Fitting a nanobody to a nuclear transport factor 2 family protein

The surface we are looking at is mostly beta strands, with hydrophobic side chains scattered among polar and charged ones. It belongs to our target, a nuclear transport factor 2 family protein from the Bacteroidota/Chlorobiota group, and a nanobody covers it. All structures and outcomes here are computed predictions, plausible but untested by experiment.

The target: MHAYRHHIVWSIWLGAIVISAGCINPFAPGEAEGDPFENFLGDPTTIEGYYQRFQNAYQLRDTTLYGPLIHPEFLFTFRDFEQNVDITWGRAEEMWATYNLFLNSAEIQMQWNNIISRQANVENTFSQVVRRFSLIVVLQGSDVLRTDGSANFVLTRADSSANWQLISWRDESDL

The starting nanobody: QVQLVESGGGLVQPGRSLRLSCAASGYTFIIPYMAWYRQAPGKQRELVASIIRSGGTLYADSVKGRFTISRDNGKNTVYLQMNSLKPEDTAVYYCNVNLEDYWGQGTQVTVSS

In silico complex, binder last:
């Protein structure tokens, strides 16, 4: 996931100056009760529903669905294989990188695969999950990027009735 | 350059206690996720306990009730209080921050039976 996000962001900044005024508030809460679309998106109070919402946010290319999934103190970590070092960025960079990915993609197909490990505290307010994924990105210029990998997710919430949010993500793409 | 320095290991008898600490330096922010891992000879490194900035904690089943993870956010330092130690707890203990693939030298804990 990180390799395409990193590469796409760099390419966009170097090659195109198209400033989209995105006036969408990605943090606006959804208020529709019994909404069939909300049911389709997944129950954000469950780990399974969190992954479903993450996948749907990617496939719909919708940062207003993605933003609420990301904790204010979020850190994303990935290996830069050209420099052979880990790079980290915070929520602001995550939202910007994701917005640019969504804007410059014609299609995104994301699939969550097998769970490698999952642990949660007894209060069910802190969960750590390592899970495989497959990602296909069709860029606006018809290039197709394919990757598989694993995501190490650290999820947290205030109490057992609250929505889960991602506070730390280590991406291990196979590329 | 970031640096992780683990300390507090040693040789102890079963039933005794040890307190580990790990100072993380080179960060300009309060670290969102810190953890203790351990690796016994011939085994893979395994998660022992983790803690997030807000104080939420998670423990491996094998240490639950005996070990307590804590942190000092102002110092970016994580601690592991290990009570009722067993020979099975013998390992090199490592701290980890932000799920990074960066590891210090670790600190040896040996529980002799």
């Amino acid at each position: 996931m990180h390799a395409y996000r990193h590469h796409i962001v760099w390419s966009i900044w170097l090659g195109a100056i198209v400033i989209s005024a995105g006036c969408i508030n990605p943090f606006a809460p959804g208020e529709a009760e019994g909404d069939p679309f909300e049911n389709f998106l997944g129950d954000p109070t469950t780990i399974e529903g969190y992954y479903q919402r993450f996948q749907n946010a990617y496939q719909l290319r919708d940062t207003t669905l993605y933003g609420p999934l990301i904790h204010p103190e979020f850190l994303f970590t990935f290996r830069d294989f050209e420099q052979n070092v880990d790079i980290t960025w915070g929520r602001a960079e995550e939202m910007w990188a994701t917005y640019n990915l969504f804007l410059n993609s014609a299609e995104i197909q994301m699939q969550w695969n097998n769970i490698i490990s999952r642990q949660a505290n007894v209060e069910n307010t802190f969960s750590q999950v390592v899970r495989r994924f497959s990602l296909i990105v069709v860029l606006q210029g018809s290039d197709v990027l394919r990757t598989d990998g694993s995501a190490n997710f650290v999820l947290t919430r205030a109490d057992s009735s609250a929505n889960w949010q991602l506070i730390s993500w280590r991406d291990e793409s196979d590329l | 350059q970031v640096q992780l320095v683990e300390s507090g290991g040693g040789l102890v008898q079963p039933g005794r206690s040890l307190r580990l600490s790990c100072a993380a330096s080179g960060y300009t922010f309060i670290i969102p996720y810190m953890a203790w891992y351990r690796q016994a000879p011939g085994k893979q490194r395994e998660l022992v306990a983790s803690i997030i900035r807000s104080g939420g904690t998670l423990y491996a089943d094998s240490v639950k009730g005996r070990f307590t993870i804590s942190r000092d956010n102002g110092k970016n330092t994580v601690y592991l209080q290990m009570n009722s130690l067993k020979p099975e707890d013998t390992a090199v203990y490592y701290c980890n921050v932000n799920l990074e693939d960066y590891w210090g030298q670790g600190t040896q804990v040996t529980v002799s039976s």

Numbering runs sequentially along each chain, without an antibody scheme. Each step mutates the best design so far, which we call the parent.

1. We begin with I31N in CDR1, where the isoleucine has no lasting contact with the target. This variant shows a predicted gain in affinity and becomes the parent. The asparagine has no lasting contact either, so the contacts don't explain the gain.

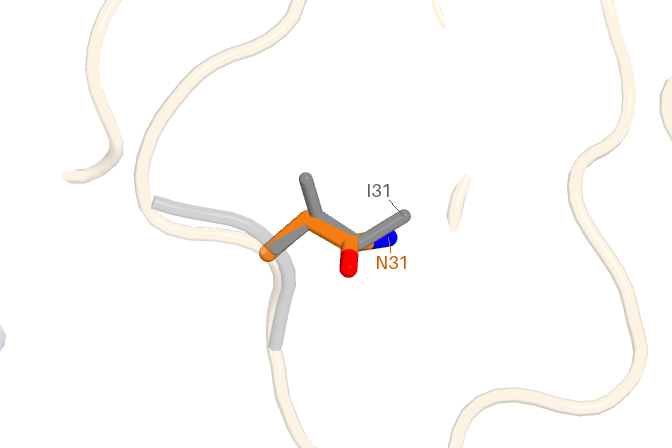
I31N, with the old side chain gray and the new one orange; target residues, blue in other close-ups, are too distant to appear. Dashes in these pictures mark polar contacts in a single prediction; the text goes by what most predictions agree on, which may be fewer bonds.

2. Next come Y33N and L58F. Y33 in CDR1 lies against target F126, Q128 and V154 and hydrogen-bonds to Q128, while L58 in CDR2 covers target Q119, A120, F126 and S127. Basically, the pair pushes predicted binding sharply downward. The nanobody can no longer be placed reliably. Losing the tyrosine ring or crowding position 58 could be responsible.

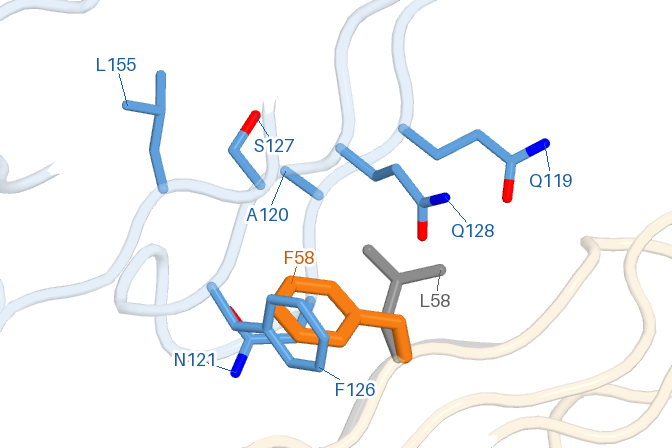
L58F, overlaid on the parent's pose, beside target Q119, A120 and F126.

3. Now take F29W in CDR1 and E100K in CDR3. F29 rests on target L75, and E100 on target T88. Modelled binding deteriorates versus the parent. W29 reaches both L75 and T88, but K100 only grazes target T77 and R170, and contacts shift elsewhere. A lysine may be unwelcome near that arginine, though neither mutation is tested alone.

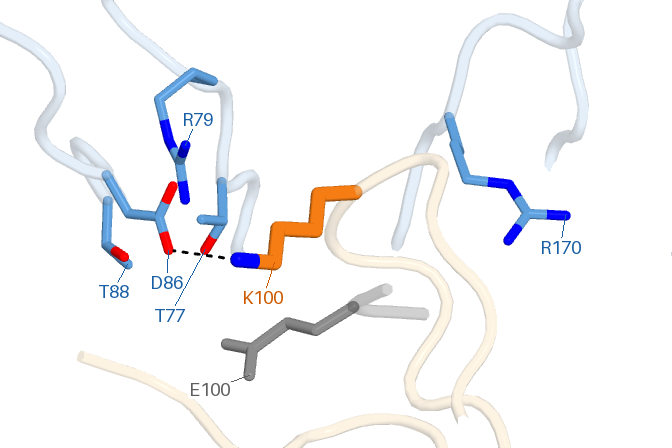
E100K among target T77, T88 and R170.

4. We turn to G56K and E100Y. G56 in CDR2 just brushes target F126, and E100 still leans on target T88. The variant looks like a far better binder in the model, and we keep both mutations. K56 lies along target T125 and F126 and hydrogen-bonds to the R157 backbone. Y100 covers target T77, F78 and D86, with a hydrogen bond to D86. Either could help: lysine adds reach where glycine has no side chain, and tyrosine replaces a negative charge near an aspartate.

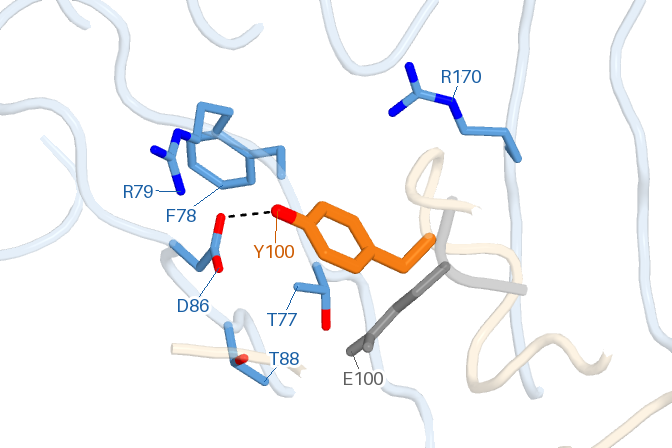
E100Y with target T77, F78 and D86.

5. Y59N changes a CDR2 residue that hardly meets target Q119. Introduced into the parent, it compromises the expected affinity. N59 is just as peripheral, but the hydrogen bond from binder Y37 to target Q128 disappears amid other shifts. Perhaps the tyrosine supports the nanobody's own structure.

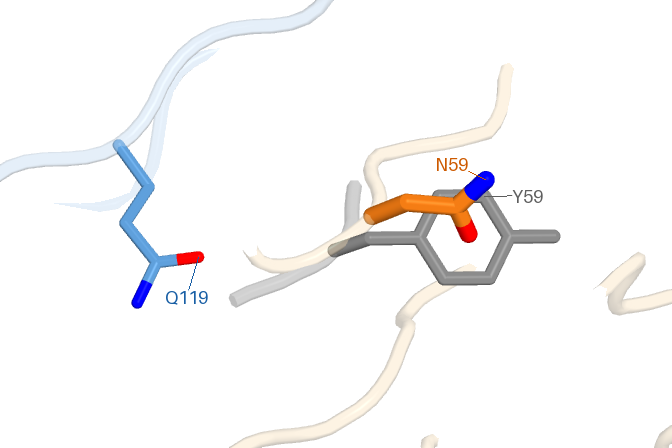
Y59N near target Q119.

6. Consider I52V with Y100V. I52 in CDR2 sits against target F126 and T156, and Y100 against target T77, F78 and D86. According to the prediction, this variant binds far worse than the parent. No dependable complex emerges. Both side chains shrink and valine cannot replace the tyrosine's hydrogen bond, so lost contact is a plausible cause.

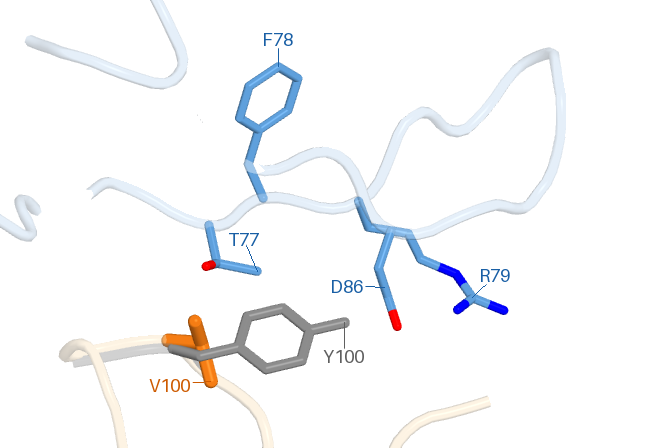
Y100V, overlaid on the parent's pose, by target T77, F78 and D86.

7. Here N31I accompanies K56R. N31 has no regular partner, while K56 engages target T125, F126 and R157. Against the target, the variant shows a large computed loss in affinity. Its placement is uncertain. Undoing the first step probably costs something, and arginine's broader tip may fit less well than lysine's.

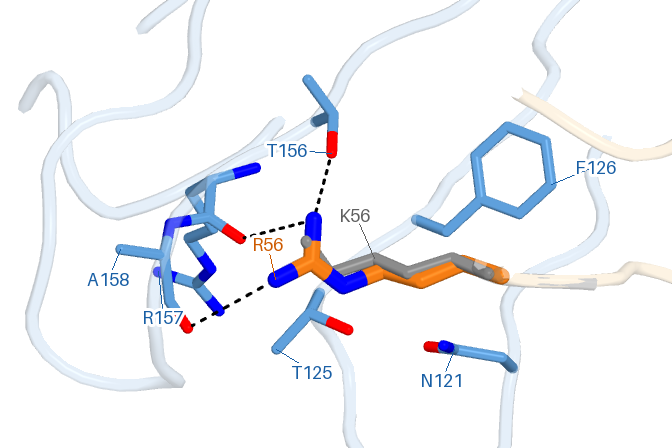
K56R beside target T125, F126 and R157.

8. I52Y and Y100N revisit the isoleucine on target F126 and T156 and the tyrosine on target T77, F78 and D86. Together they push predicted binding steeply downward. The model finds no convincing arrangement. A ring may be too bulky at 52, or asparagine too small at 100.

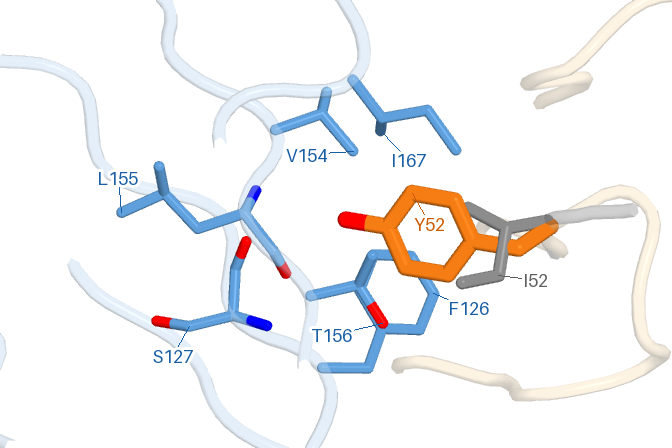
I52Y, overlaid on the parent's pose, near target F126 and T156.

9. Now we pair P32S with I52L. P32 in CDR1 touches target L75 and I167, and I52 touches target F126 and T156. Modelled binding deteriorates severely, leaving no trustworthy contacts to read. Serine gives up proline's rigidity and nonpolar surface, and leucine branches differently from isoleucine; either might spoil the fit.

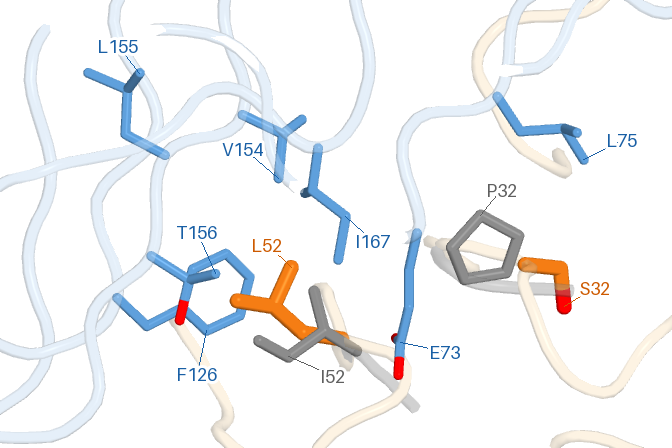
P32S and I52L, overlaid on the parent's pose, with target L75, F126, T156 and I167.

10. K56R and L58F flank target F126, with K56 also reaching target T125 and R157, and L58 spanning target Q119, A120, S127 and Q128. The variant looks like a much worse binder in the prediction, and its position is unresolved. Crowding around F126 is possible, but we cannot separate the two mutations.

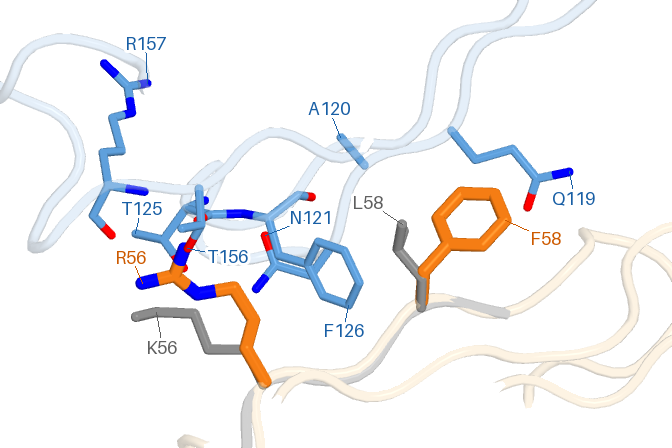
K56R and L58F, overlaid on the parent's pose, around target Q119, T125 and F126.

11. L99R alters a CDR3 leucine nestled among target N152, V154, S168, W169 and R170. Introduced alone, it leaves the expected affinity badly compromised. No reliable pose remains. Arginine is probably too long for this spot, and its charge may repel target R170.

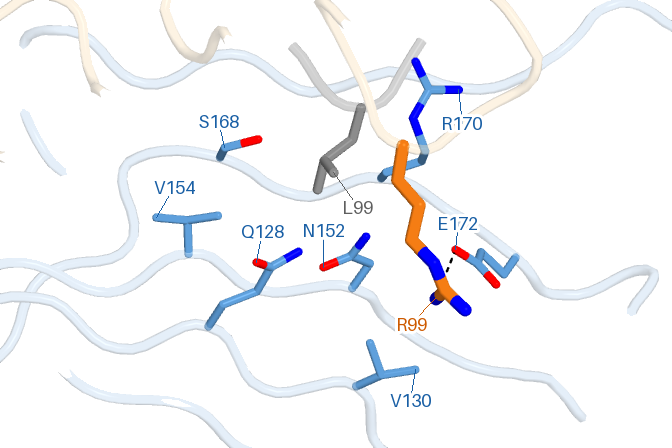
L99R among target N152, V154, S168 and R170.

12. S50R and I51T are neighbours in CDR2. S50 hydrogen-bonds to target Q128, while I51 only skims target F126. According to the prediction, the variant binds far more weakly. The model cannot settle on a complex. Arginine may not fit the serine's space, and threonine might disturb the loop's support.

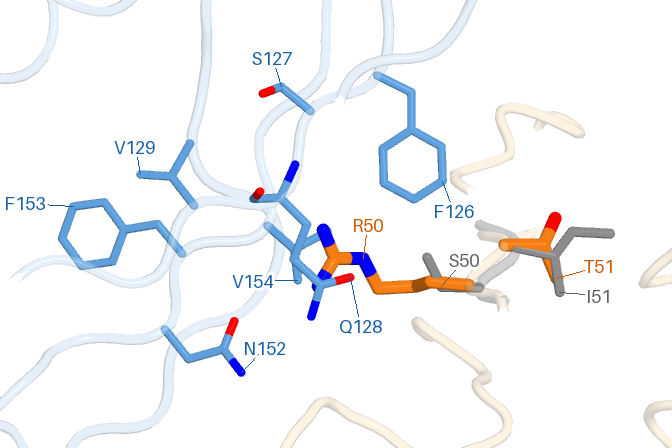
S50R and I51T, overlaid on the parent's pose, near target F126 and Q128.

13. L58V shortens the leucine lying across target Q119, A120, F126, S127 and Q128. This variant shows a large predicted loss in affinity, with no well-defined binding position. Valine is also hydrophobic, so the leucine's reach and shape seem to matter.

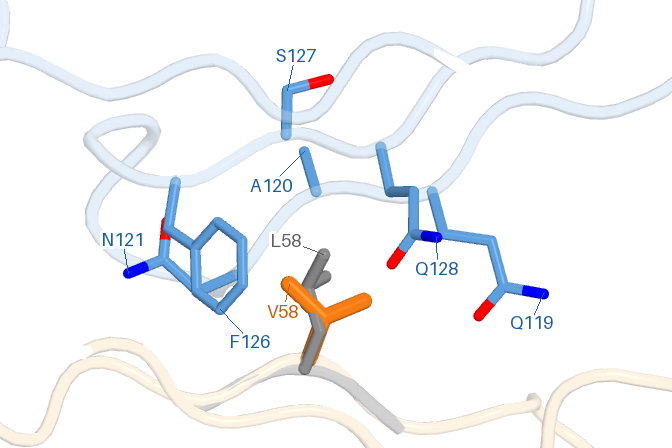
L58V, overlaid on the parent's pose, beside target Q119, F126 and Q128.

14. Next are Y27Q and N98L. Y27 in CDR1 grazes target T77, while N98 in CDR3 rests on target L75 and makes a backbone hydrogen bond with target S168. Basically, the pair drives computed binding far downward. Q27 has no lasting contact, and L98 merely brushes target T77 and S168. The lost grip at 98 is the likelier cause.

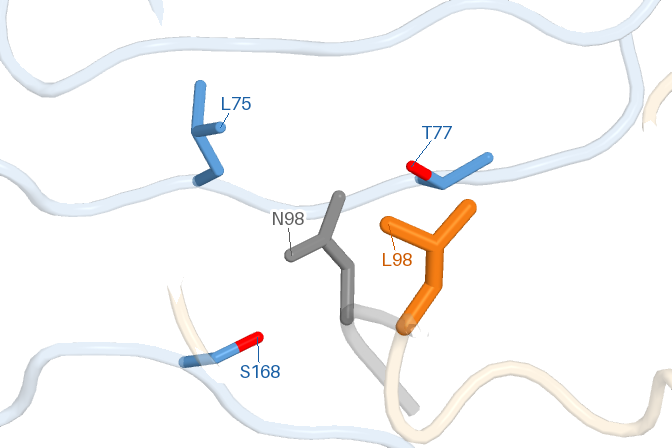
N98L with target L75, T77 and S168.

15. Y27Q now comes with L99S. Again, Y27 skims target T77, and L99 sits among target N152, V154, S168, W169 and R170. Predicted binding improves over the parent, and we keep both. Q27 stays marginal, while S99 hydrogen-bonds to S168 and still touches W169 and R170. Binder Y100 gains a hydrogen bond to target R79, though binder R53 loses its salt bridge to target E73. A small polar residue at 99 may let CDR3 settle better, but neither mutation is isolated.

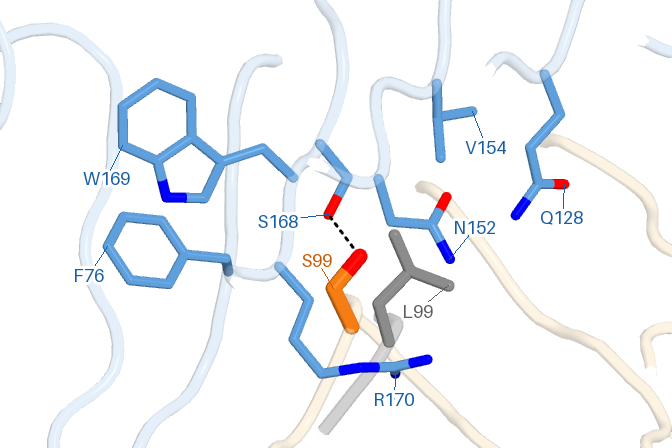
L99S with target S168, W169 and R170.

That variant is our best overall. It carries Y27Q, I31N, G56K, L99S and E100Y, has a confidently modelled interface, and is predicted to bind far better than the start.

Its sequence: QVQLVESGGGLVQPGRSLRLSCAASGQTFINPYMAWYRQAPGKQRELVASIIRSGKTLYADSVKGRFTISRDNGKNTVYLQMNSLKPEDTAVYYCNVNSYDYWGQGTQVTVSS

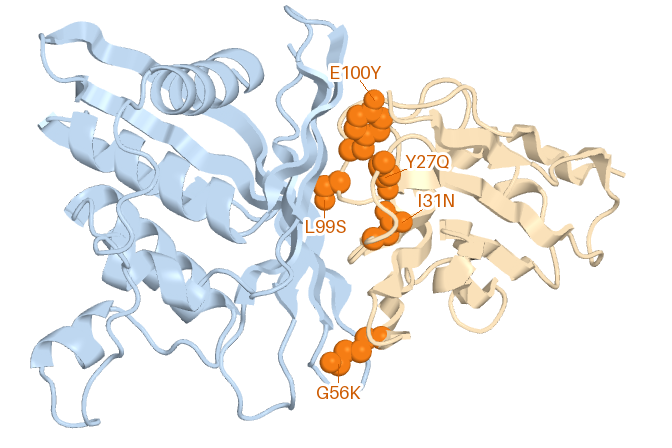
The final complex, with the target pale blue, the binder pale orange and the mutated side chains as orange spheres.

So what does this target want? Around target F126, the predictions favor closely fitted aliphatic side chains, binder I52 and L58, with a lysine at 56 reaching the target backbone. They favor keeping binder P32 on the hydrophobic target pair L75 and I167, and binder Y33, Y37 and S50 as hydrogen-bond partners for target Q128.

In CDR3, they favor asparagine at 98, whose backbone pairs with target T77, a small polar residue at 99 beside target S168, and a tyrosine at 100 that bonds to target R79 and D86. With little or no direct contact, binder N31 and Y59 are also preferred.

The predictions argue against arginine at 99 and valine at 58. More tentatively, since these mutations come in pairs, they discourage reshaping 52, shrinking 33, or putting arginine at 50 or 56, phenylalanine at 58, leucine at 98, or a small or positive side chain at 100.